Side-chain replacements in a minibinder against a streptococcal acetyltransferase

The target is a GNAT family acetyltransferase from Streptococcus: MAEKEVLFEEAQSSDAAQLVDFLAQVTAETDLISQTGPALTEAEMTNFLLKQAENQRAICLLAKLDSQVIGTLNVVACQKDGNWFGDLFLVVGRAYWGYGIGQTLLEMVLDWAETMQTLDGLILTVQVRNKRALHIYQKFGFNIDSLQQAALVNRENNTLDVYTMSRLIK

The starting design is an 82-residue minibinder: GLVERIKNFHAYAEKEFKKAKTGKEAWKVKFKTKKVIFQVKDKAEKLPSEKERNNVYKHLQILKNFSDKQFDKKPLKKRILG

Predicted complex (target, then binder):
């Protein structure tokens, strides 16, 4: 068995093409990913990553193997009632599940959020059926805030329930 | 002033990066550096003089370049079986 090393990095705008390709790949592999908008083009992703780098309330993290993106965690700042929250999106390529990559990305973003102190909390959505992700988020201190029934429709026109989860940043 | 704050933090960061033995420890120092850069940049934007603002931005870039070089020496990684 060959050992491989996964590197964890903050995304640079030069990673845009790989990130677009990675997101297209993982969306094709599964419908467990909560997608909130149309896929970005490479140019749109480049601009997105440039804006993220200049925003003290945002970050994009990558997991790479052999210089290829195999996972990402992104935080977009949002404001609710005068408070700042980070909207968290996390996905790891299916071939790389079970190695703790998603947990490492969560550790990094929590360290980032606790150091920066620019957010009051992190929020995310997760499909109710995604029991593995639910367990991981709860392990990292996220709590279920609400249930939205029939929040999504999958490729087979089945409705999917979604939890909203959050964690305060101290 | 702001340049003095940058230089003081740079000296602190030099010590902290030398003490960091793992990628996780170096990552935490990088995040602290990022925080200071944003805090000083926010204050510099309120300075009335373009010359003063640009001088602060120059020193911020020096700090950022230093931090990036130190972090590149100790990347965060995880071994997995193929």
């Amino acid at each position: 068995m060959a050992e491989k090393e996964v590197l964890f990095e903050e995304a640079q705008s030069s990673d845009a093409a790989q990130l677009v390709d990675f997101l297209a790949q993982v969306t094709a592999e599964t419908d467990l990913i909560s997608q909130t908008g149309p896929a970005l083009t490479e140019a749109e992703m480049t601009n997105f990553l440039l804006k993220q780098a200049e925003n003290q309330r945002a970050i994009c993290l990558l997991a790479k193997l052999d210089s290829q993106v195999i996972g990402t965690l992104n935080v977009v700042a949002c404001q609710k009632d005068g408070n700042w929250f980070g909207d968290l999106f996390l996905v790891v390529g299916r071939a790389y599940w079970g190695y703790g990559i998603g947990q490492t990305l969560l550790e990094m973003v929590l360290d980032w959020a606790e150091t920066m102190q620019t957010l009051d909390g992190l929020i995310l959505t997760v499909q109710v059926r995604n029991k593995r992700a639910l367990h991981i988020y709860q392990k990292f201190g996220f709590n279920i805030d609400s249930l939205q029934q029939a929040a999504l429709v999958n490729r087979e026109n089945n409705t999917l329930d979604v939890y909203t989860m959050s964690r305060l940043i101290k | 002033g702001l340049v003095e704050r940058i230089k003081n933090f740079h000296a602190y960061a030099e010590k902290e990066f030398k003490k960091a033995k793992t990628g996780k420890e170096a990552w935490k120092v990088k995040f602290k550096t990022k925080k200071v850069i944003f805090q000083v940049k926010d204050k510099a934007e309120k300075l009335p003089s373009e010359k003063e603002r640009n001088n602060v931005y120059k020193h911020l870039q020096i700090l950022k370049n230093f931090s990036d070089k130190q972090f590149d020496k100790k990347p965060l990684k995880k071994r997995i079986l193929g």

The site has two neighboring parts. The binder's second helix lies across a largely helical target surface, where nonpolar I59, L61, M108, W112 and M116 mix with acidic E10, E54, E107 and D111. The binder's tail, residues 76 to 82, pairs with the target's N-terminal strand through backbone hydrogen bonds to A2, K4, V6 and F8.

All structures and changes in binding described here are computed, not measured. Each trial is made on, and compared with, the best design so far, called the baseline. Replacements are always in the binder.

What does L76E do in the loop leading into the binder's strand? Predicted binding stays about the same, and the starting design remains the baseline. L76 rests against target F8 and M108. Glutamate gives up M108 but keeps both the contact with F8 and the backbone hydrogen bond to it. Meanwhile, binder W27 shifts from target E9, E10 and L61 toward E107 and D111, forming a hydrogen bond with D111. The preserved backbone pairing may explain why a charge is tolerated here.

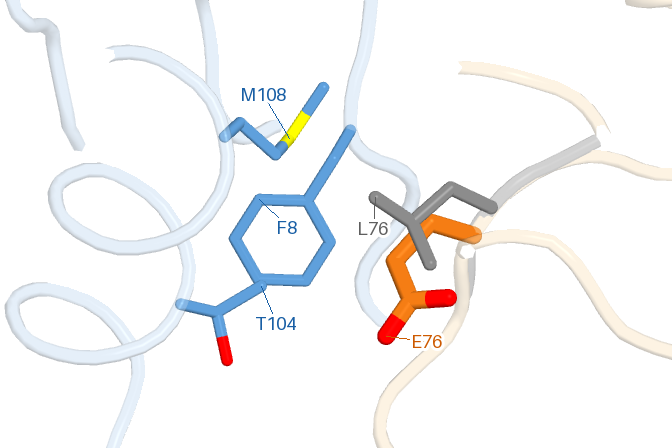
L76E beside target F8, T104 and M108, with the old side chain in gray, the new one in orange and target residues in blue. The close-ups each come from a single predicted structure, whose polar contacts are dashed; the text follows the consensus of the predictions, so the two can differ.

How does the binder's strand respond to K78S/R79S? The modelled interface is no better or worse, so the baseline stands. S78 keeps the backbone bond to target V6 and still touches F8, though no longer G100. S79 loses arginine's salt bridges to target E3 and E5, and binder K24 loses its bridge to E107. Strands pair through their main chains, which may be why short side chains suffice here.

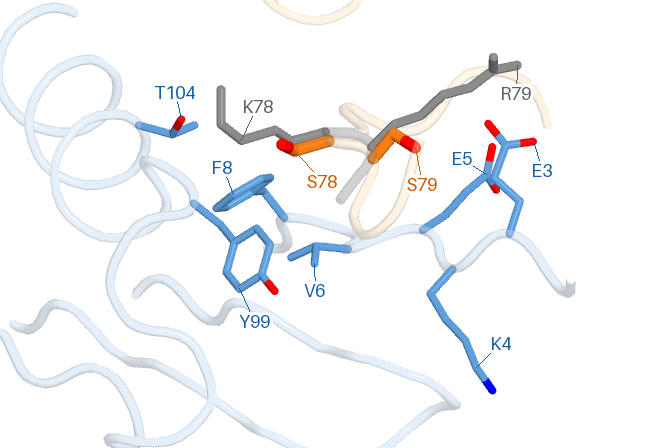
K78S/R79S with target E3, E5, V6 and F8.

What follows from K35F/K77W, which puts aromatic rings in both helix and strand? The modelled interface deteriorates sharply, and the pair is dropped. F35 still touches target M116 but cannot make lysine's hydrogen bond to the T115 backbone. K77 lies against target L7 and forms a salt bridge with E5, whereas W77 sits against T104, E107 and M108.

The strand pairing also slips by a residue. W77 takes over the backbone bond to target F8 from L76, and R79 takes the bond to V6. Tryptophan may pull the strand out of register to bury its ring, although the trial does not separate the two replacements.

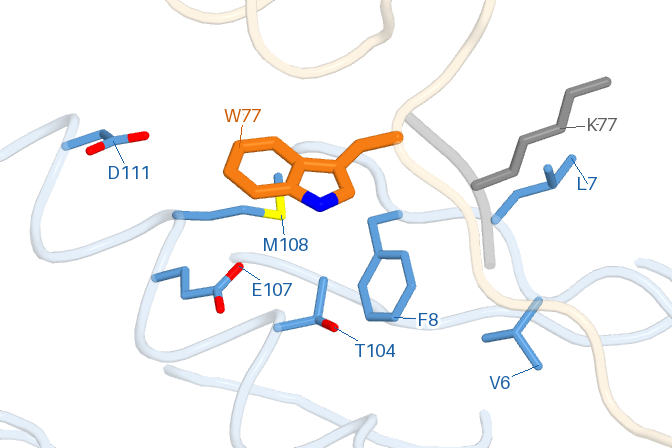
K77W with target L7, F8, T104, E107 and M108.

What is the effect of F38E in the binder's helix? It is predicted to impair binding, so F38 stays. The phenyl ring spreads over target E54, N55, Q56 and M116, while glutamate retains only Q56. Lost packing is the likely cost, and a negative charge is probably a poor neighbor for E54.

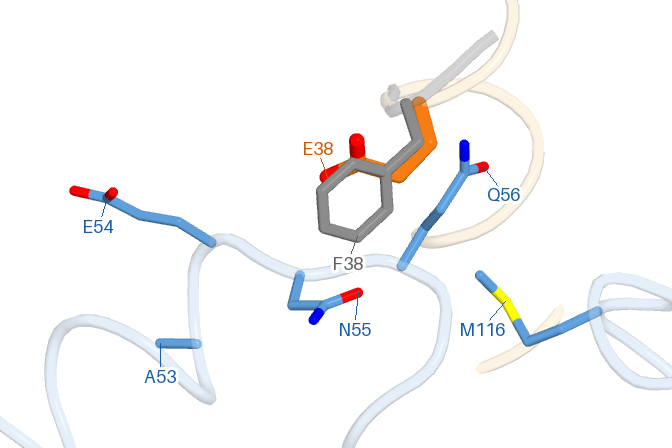
F38E near target E54, N55, Q56 and M116.

How does K24R/K78L compare with the baseline? The modelled interface improves, and this design becomes the new baseline. In the helix, K24 forms a salt bridge with target E107 alone, while the broader charged group of arginine bridges both E107 and D111. In the strand, L78 keeps the backbone bond to target V6 and the contacts with F8 and G100, and also reaches nonpolar I101. Binder L81 loses a backbone hydrogen bond to target Y99. Both new side chains seem suited to their surroundings, but this trial cannot divide the credit.

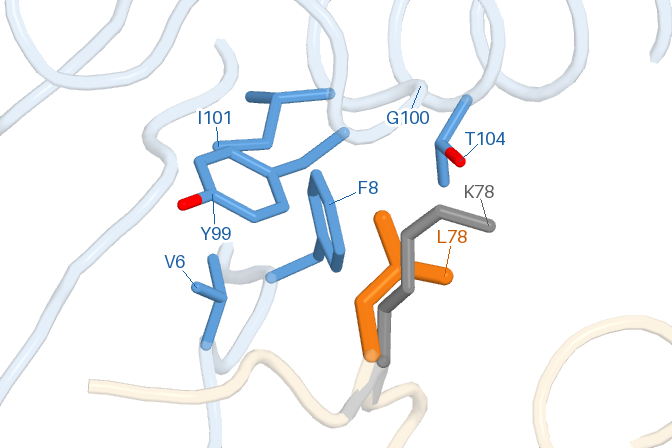
K78L among target V6, F8, G100 and I101.

What happens with R24Y/R79D? The pair is predicted to impair binding severely and is not kept. Y24 only grazes target E107, without arginine's bridges to E107 and D111. In the strand, D79 trades the bridges to target E3 and E5 for a negative charge close to E3. The backbone bond from binder G82 to target A2 disappears too, as do the contacts of K32 with target T115 and L78 with target G100. Lost attraction at both acidic patches, plus repulsion at one, plausibly accounts for the size of the effect.

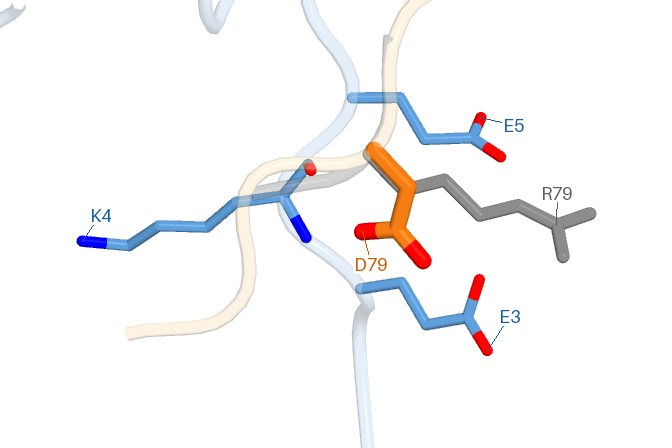
R79D alongside target E3, K4 and E5.

Farther along the strand, what does I80H do? The modelled interface deteriorates, and the baseline keeps isoleucine. I80 nestles against target K4, V6 and Y99 while its backbone bonds to K4. Histidine merely brushes K4, Y96 and Y99, and the backbone bonds of both position 80 and G82 are lost. A branched nonpolar side chain seems to hold this end of the tail in place. Binder R24 also loses its hold on target E107, a distant change that the local contacts do not explain.

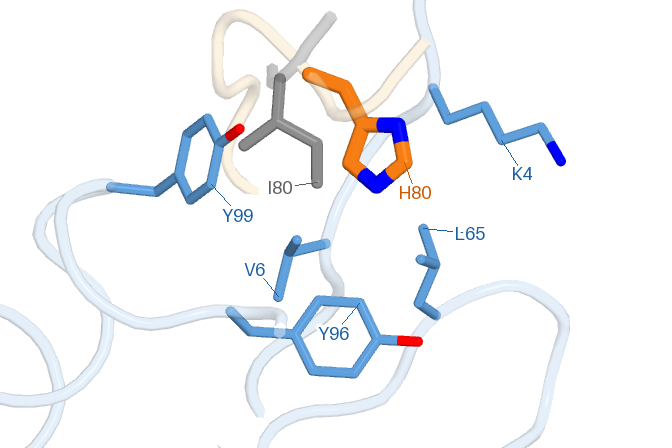
I80H with target K4, V6, Y96 and Y99.

How does the helix fare with R24Q? This replacement is predicted to impair binding and is set aside. Glutamine is polar but uncharged, and it makes only a glancing contact with target D111 where arginine bridges E107 and D111. Because it is the only replacement, the result suggests that positive charge matters at this position.

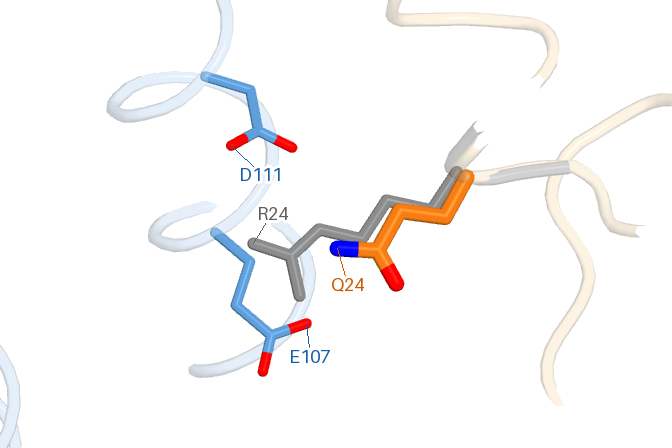
R24Q opposite target E107 and D111.

What comes of R79K, an exchange of one basic residue for another? Predicted binding is essentially unchanged, and R79 remains. Lysine skims target E3, K4 and E5 without forming arginine's salt bridges to E3 and E5. As with serine in the earlier pair, their loss costs little, perhaps because water competes well for such charged groups.

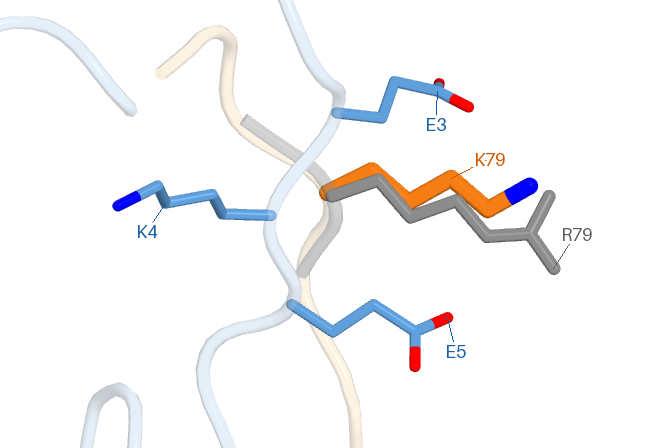
R79K next to target E3, K4 and E5.

Where does K28Y/K77R leave the design? The modelled interface deteriorates, so neither replacement is carried forward. In the helix, K28 leans on target D111, whereas tyrosine makes only faint contact with T115. In the strand, R77 preserves the salt bridge to target E5 but loses lysine's packing along E5 and L7. Elsewhere, binder K34 gains contact with target M116, and L78 loses G100. Either replacement could be responsible, since each gives up close contact.

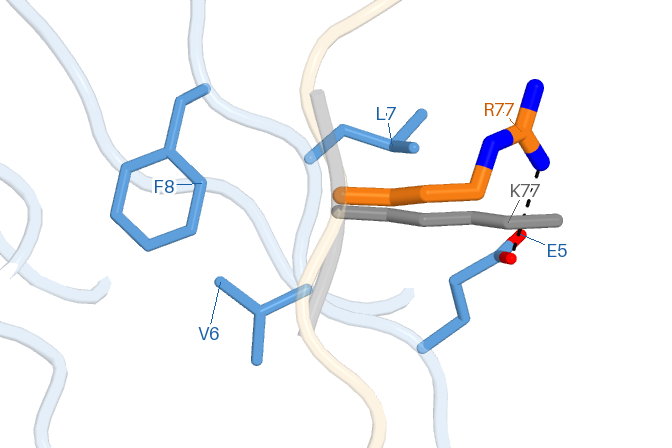
K77R beside target E5, V6, L7 and F8.

What does L78V/G82S do to the tail? The modelled interface holds level, and the baseline is retained. V78 still bonds to the backbone of target V6 and touches F8, exchanging G100 and I101 for Y99. S82 keeps the terminal backbone bond to target A2 and adds contact with K4, while binder I80 reaches target L65. A smaller aliphatic residue appears acceptable at 78, at least alongside S82.

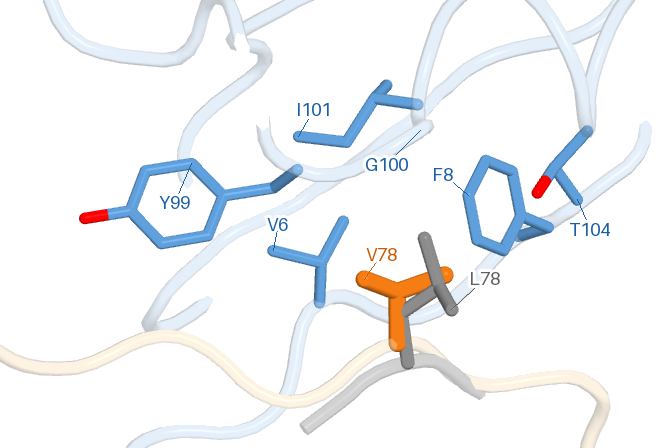
L78V among target F8, Y99, G100 and I101.

How does R24K/L78Y turn out? Together the replacements are predicted to impair binding, and both are dropped. K24 keeps the bridge to target E107 but not to D111, and binder K28 also loses D111. Y78 retains the backbone bond to target V6 and the contact with F8, but leaves G100 and I101 to lie against T104 and hydrogen bond with it. The large ring may fit less well than leucine despite that bond, though this trial alone cannot assign the loss.

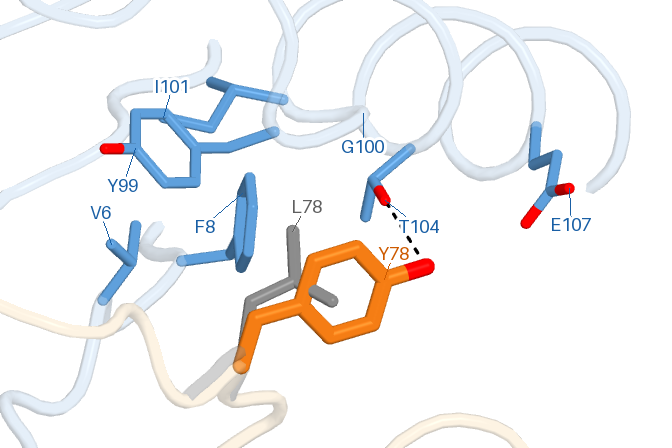
L78Y with target F8, G100, I101 and T104.

What is the result of F38S in the helix? The modelled interface deteriorates, and F38 is retained. Serine makes a hydrogen bond to target Q56 but gives up the ring's packing across E54, N55, Q56 and M116. Binder R24 also sits less closely against target E107. Since neutral serine and charged glutamate both fall short, the shared cause is probably the missing nonpolar surface.

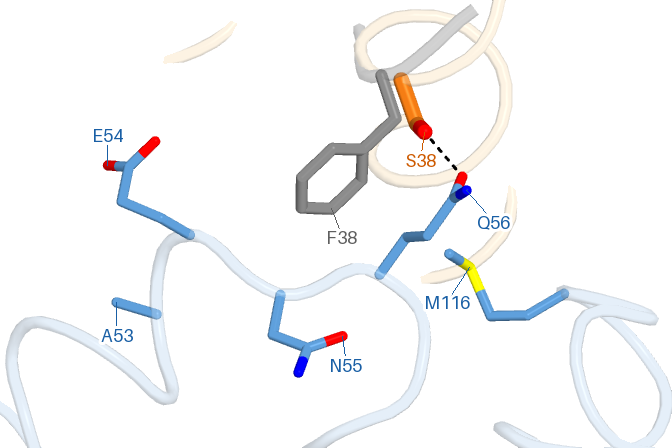
F38S near target E54, N55, Q56 and M116.

What does a nonpolar residue bring in R24I? It is predicted to impair binding, leaving the baseline as it is. Isoleucine hardly reaches target E107 and can replace neither that salt bridge nor the one to D111. Taken with glutamine, it suggests that uncharged side chains serve this acidic patch poorly, whether polar or not.

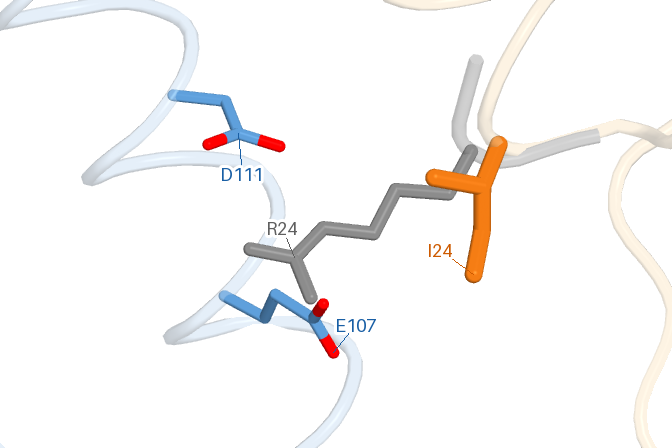
R24I opposite target E107 and D111.

How does F31M affect the middle of the helix's binding face? It is predicted to improve binding and joins the baseline. F31 touches target I59, D111, W112 and T115, while methionine touches just W112 and T115. However, binder W27, a turn away, now settles against I59 and D111 and hydrogen bonds to the backbone of target M108, giving up E9. The slimmer, flexible methionine may leave room for the tryptophan to seat better, so the benefit could come through a neighbor.

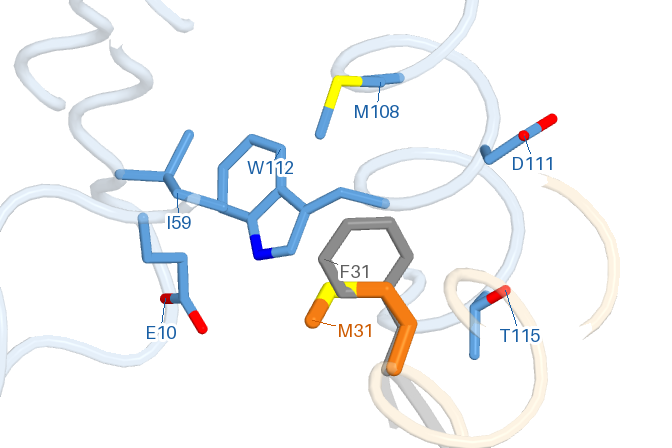
F31M with target I59, M108, D111, W112 and T115.

With M31 in place, what does R79K do? The modelled interface is about as good as before, and arginine stays. Lysine still lies against target E3 but forms no salt bridge to E3 or E5. Those bridges again look dispensable.

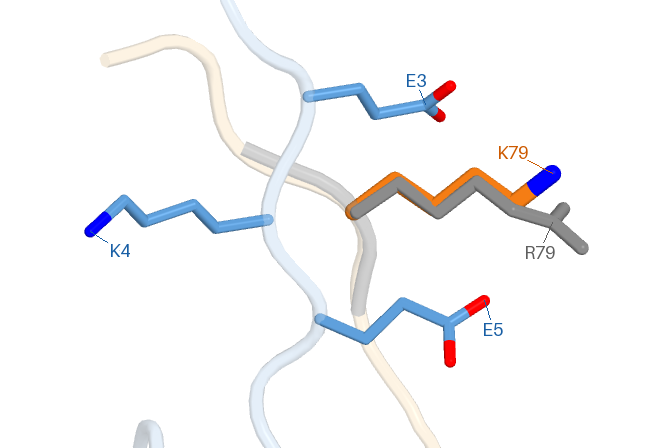
R79K alongside target E3, K4 and E5.

What happens when K32Q removes a charge from the helix? There is no clear change in predicted binding, so K32 remains. Both lysine and glutamine rest against target T115, a contact that apparently needs no charge.

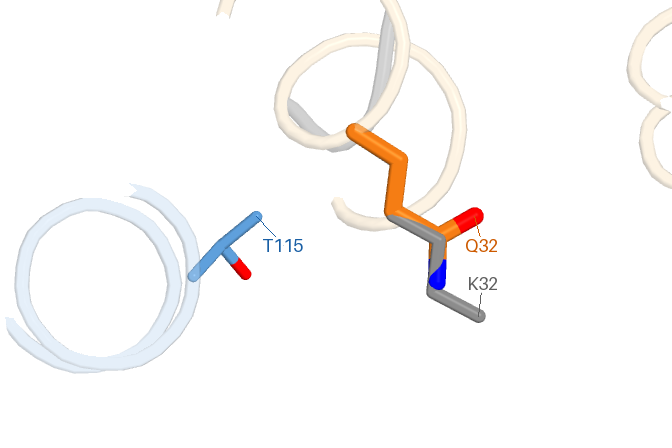
K32Q beside target T115.

What does R24K do on its own? Predicted binding holds steady, and the baseline keeps R24. Lysine retains the salt bridge to target E107 but loses the close packing there and the bridge to D111. Binder K35 takes over from K32 against target T115. A positive charge paired with E107 thus seems sufficient. This points toward position 78 as the source of both the gain with K24R/K78L and the loss with R24K/L78Y, though those trials lack M31.

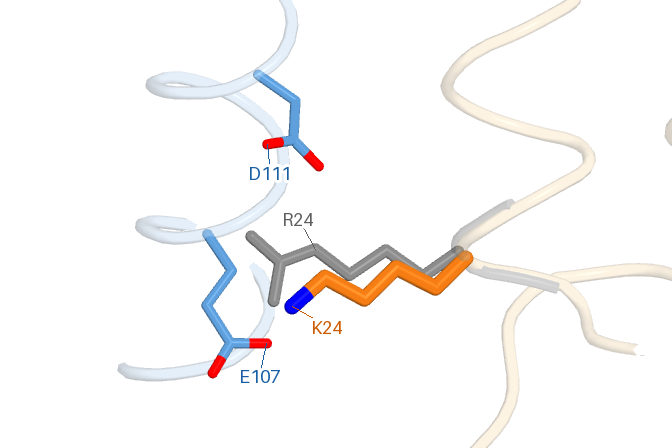
R24K opposite target E107 and D111.

The best design overall carries K24R/F31M/K78L. Its interface is modelled with confidence, and it is predicted to bind far better than the start: GLVERIKNFHAYAEKEFKKAKTGREAWKVKMKTKKVIFQVKDKAEKLPSEKERNNVYKHLQILKNFSDKQFDKKPLKLRILG

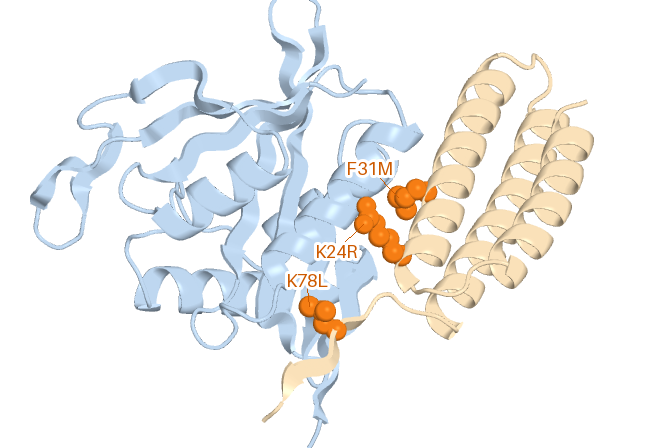
The whole final complex, with the target in pale blue, the binder in pale orange and the side chains that differ from the start as orange spheres.

Against this target, the predictions favor a helix that combines positive charge with well-fitted nonpolar groups. Binder position 24 calls for arginine or lysine facing target E107. Methionine is preferred to phenylalanine at 31, beside a W27 that lies on target I59, L61 and M108, and phenylalanine is preferred at 38. In the tail, they favor a strand paired in register with target A2 to F8, with an aliphatic residue such as leucine at 78, isoleucine at 80 and, less certainly, lysine at 77. Binder positions 32, 76 and 79 tolerate some variation.

The predictions disfavor uncharged residues at 24, small polar or acidic ones at 38, and histidine at 80. On the evidence of paired replacements only, they also argue against tryptophan at 77, tyrosine at 78, aromatic residues at 28 and 35, and an acid at 79 next to target E3.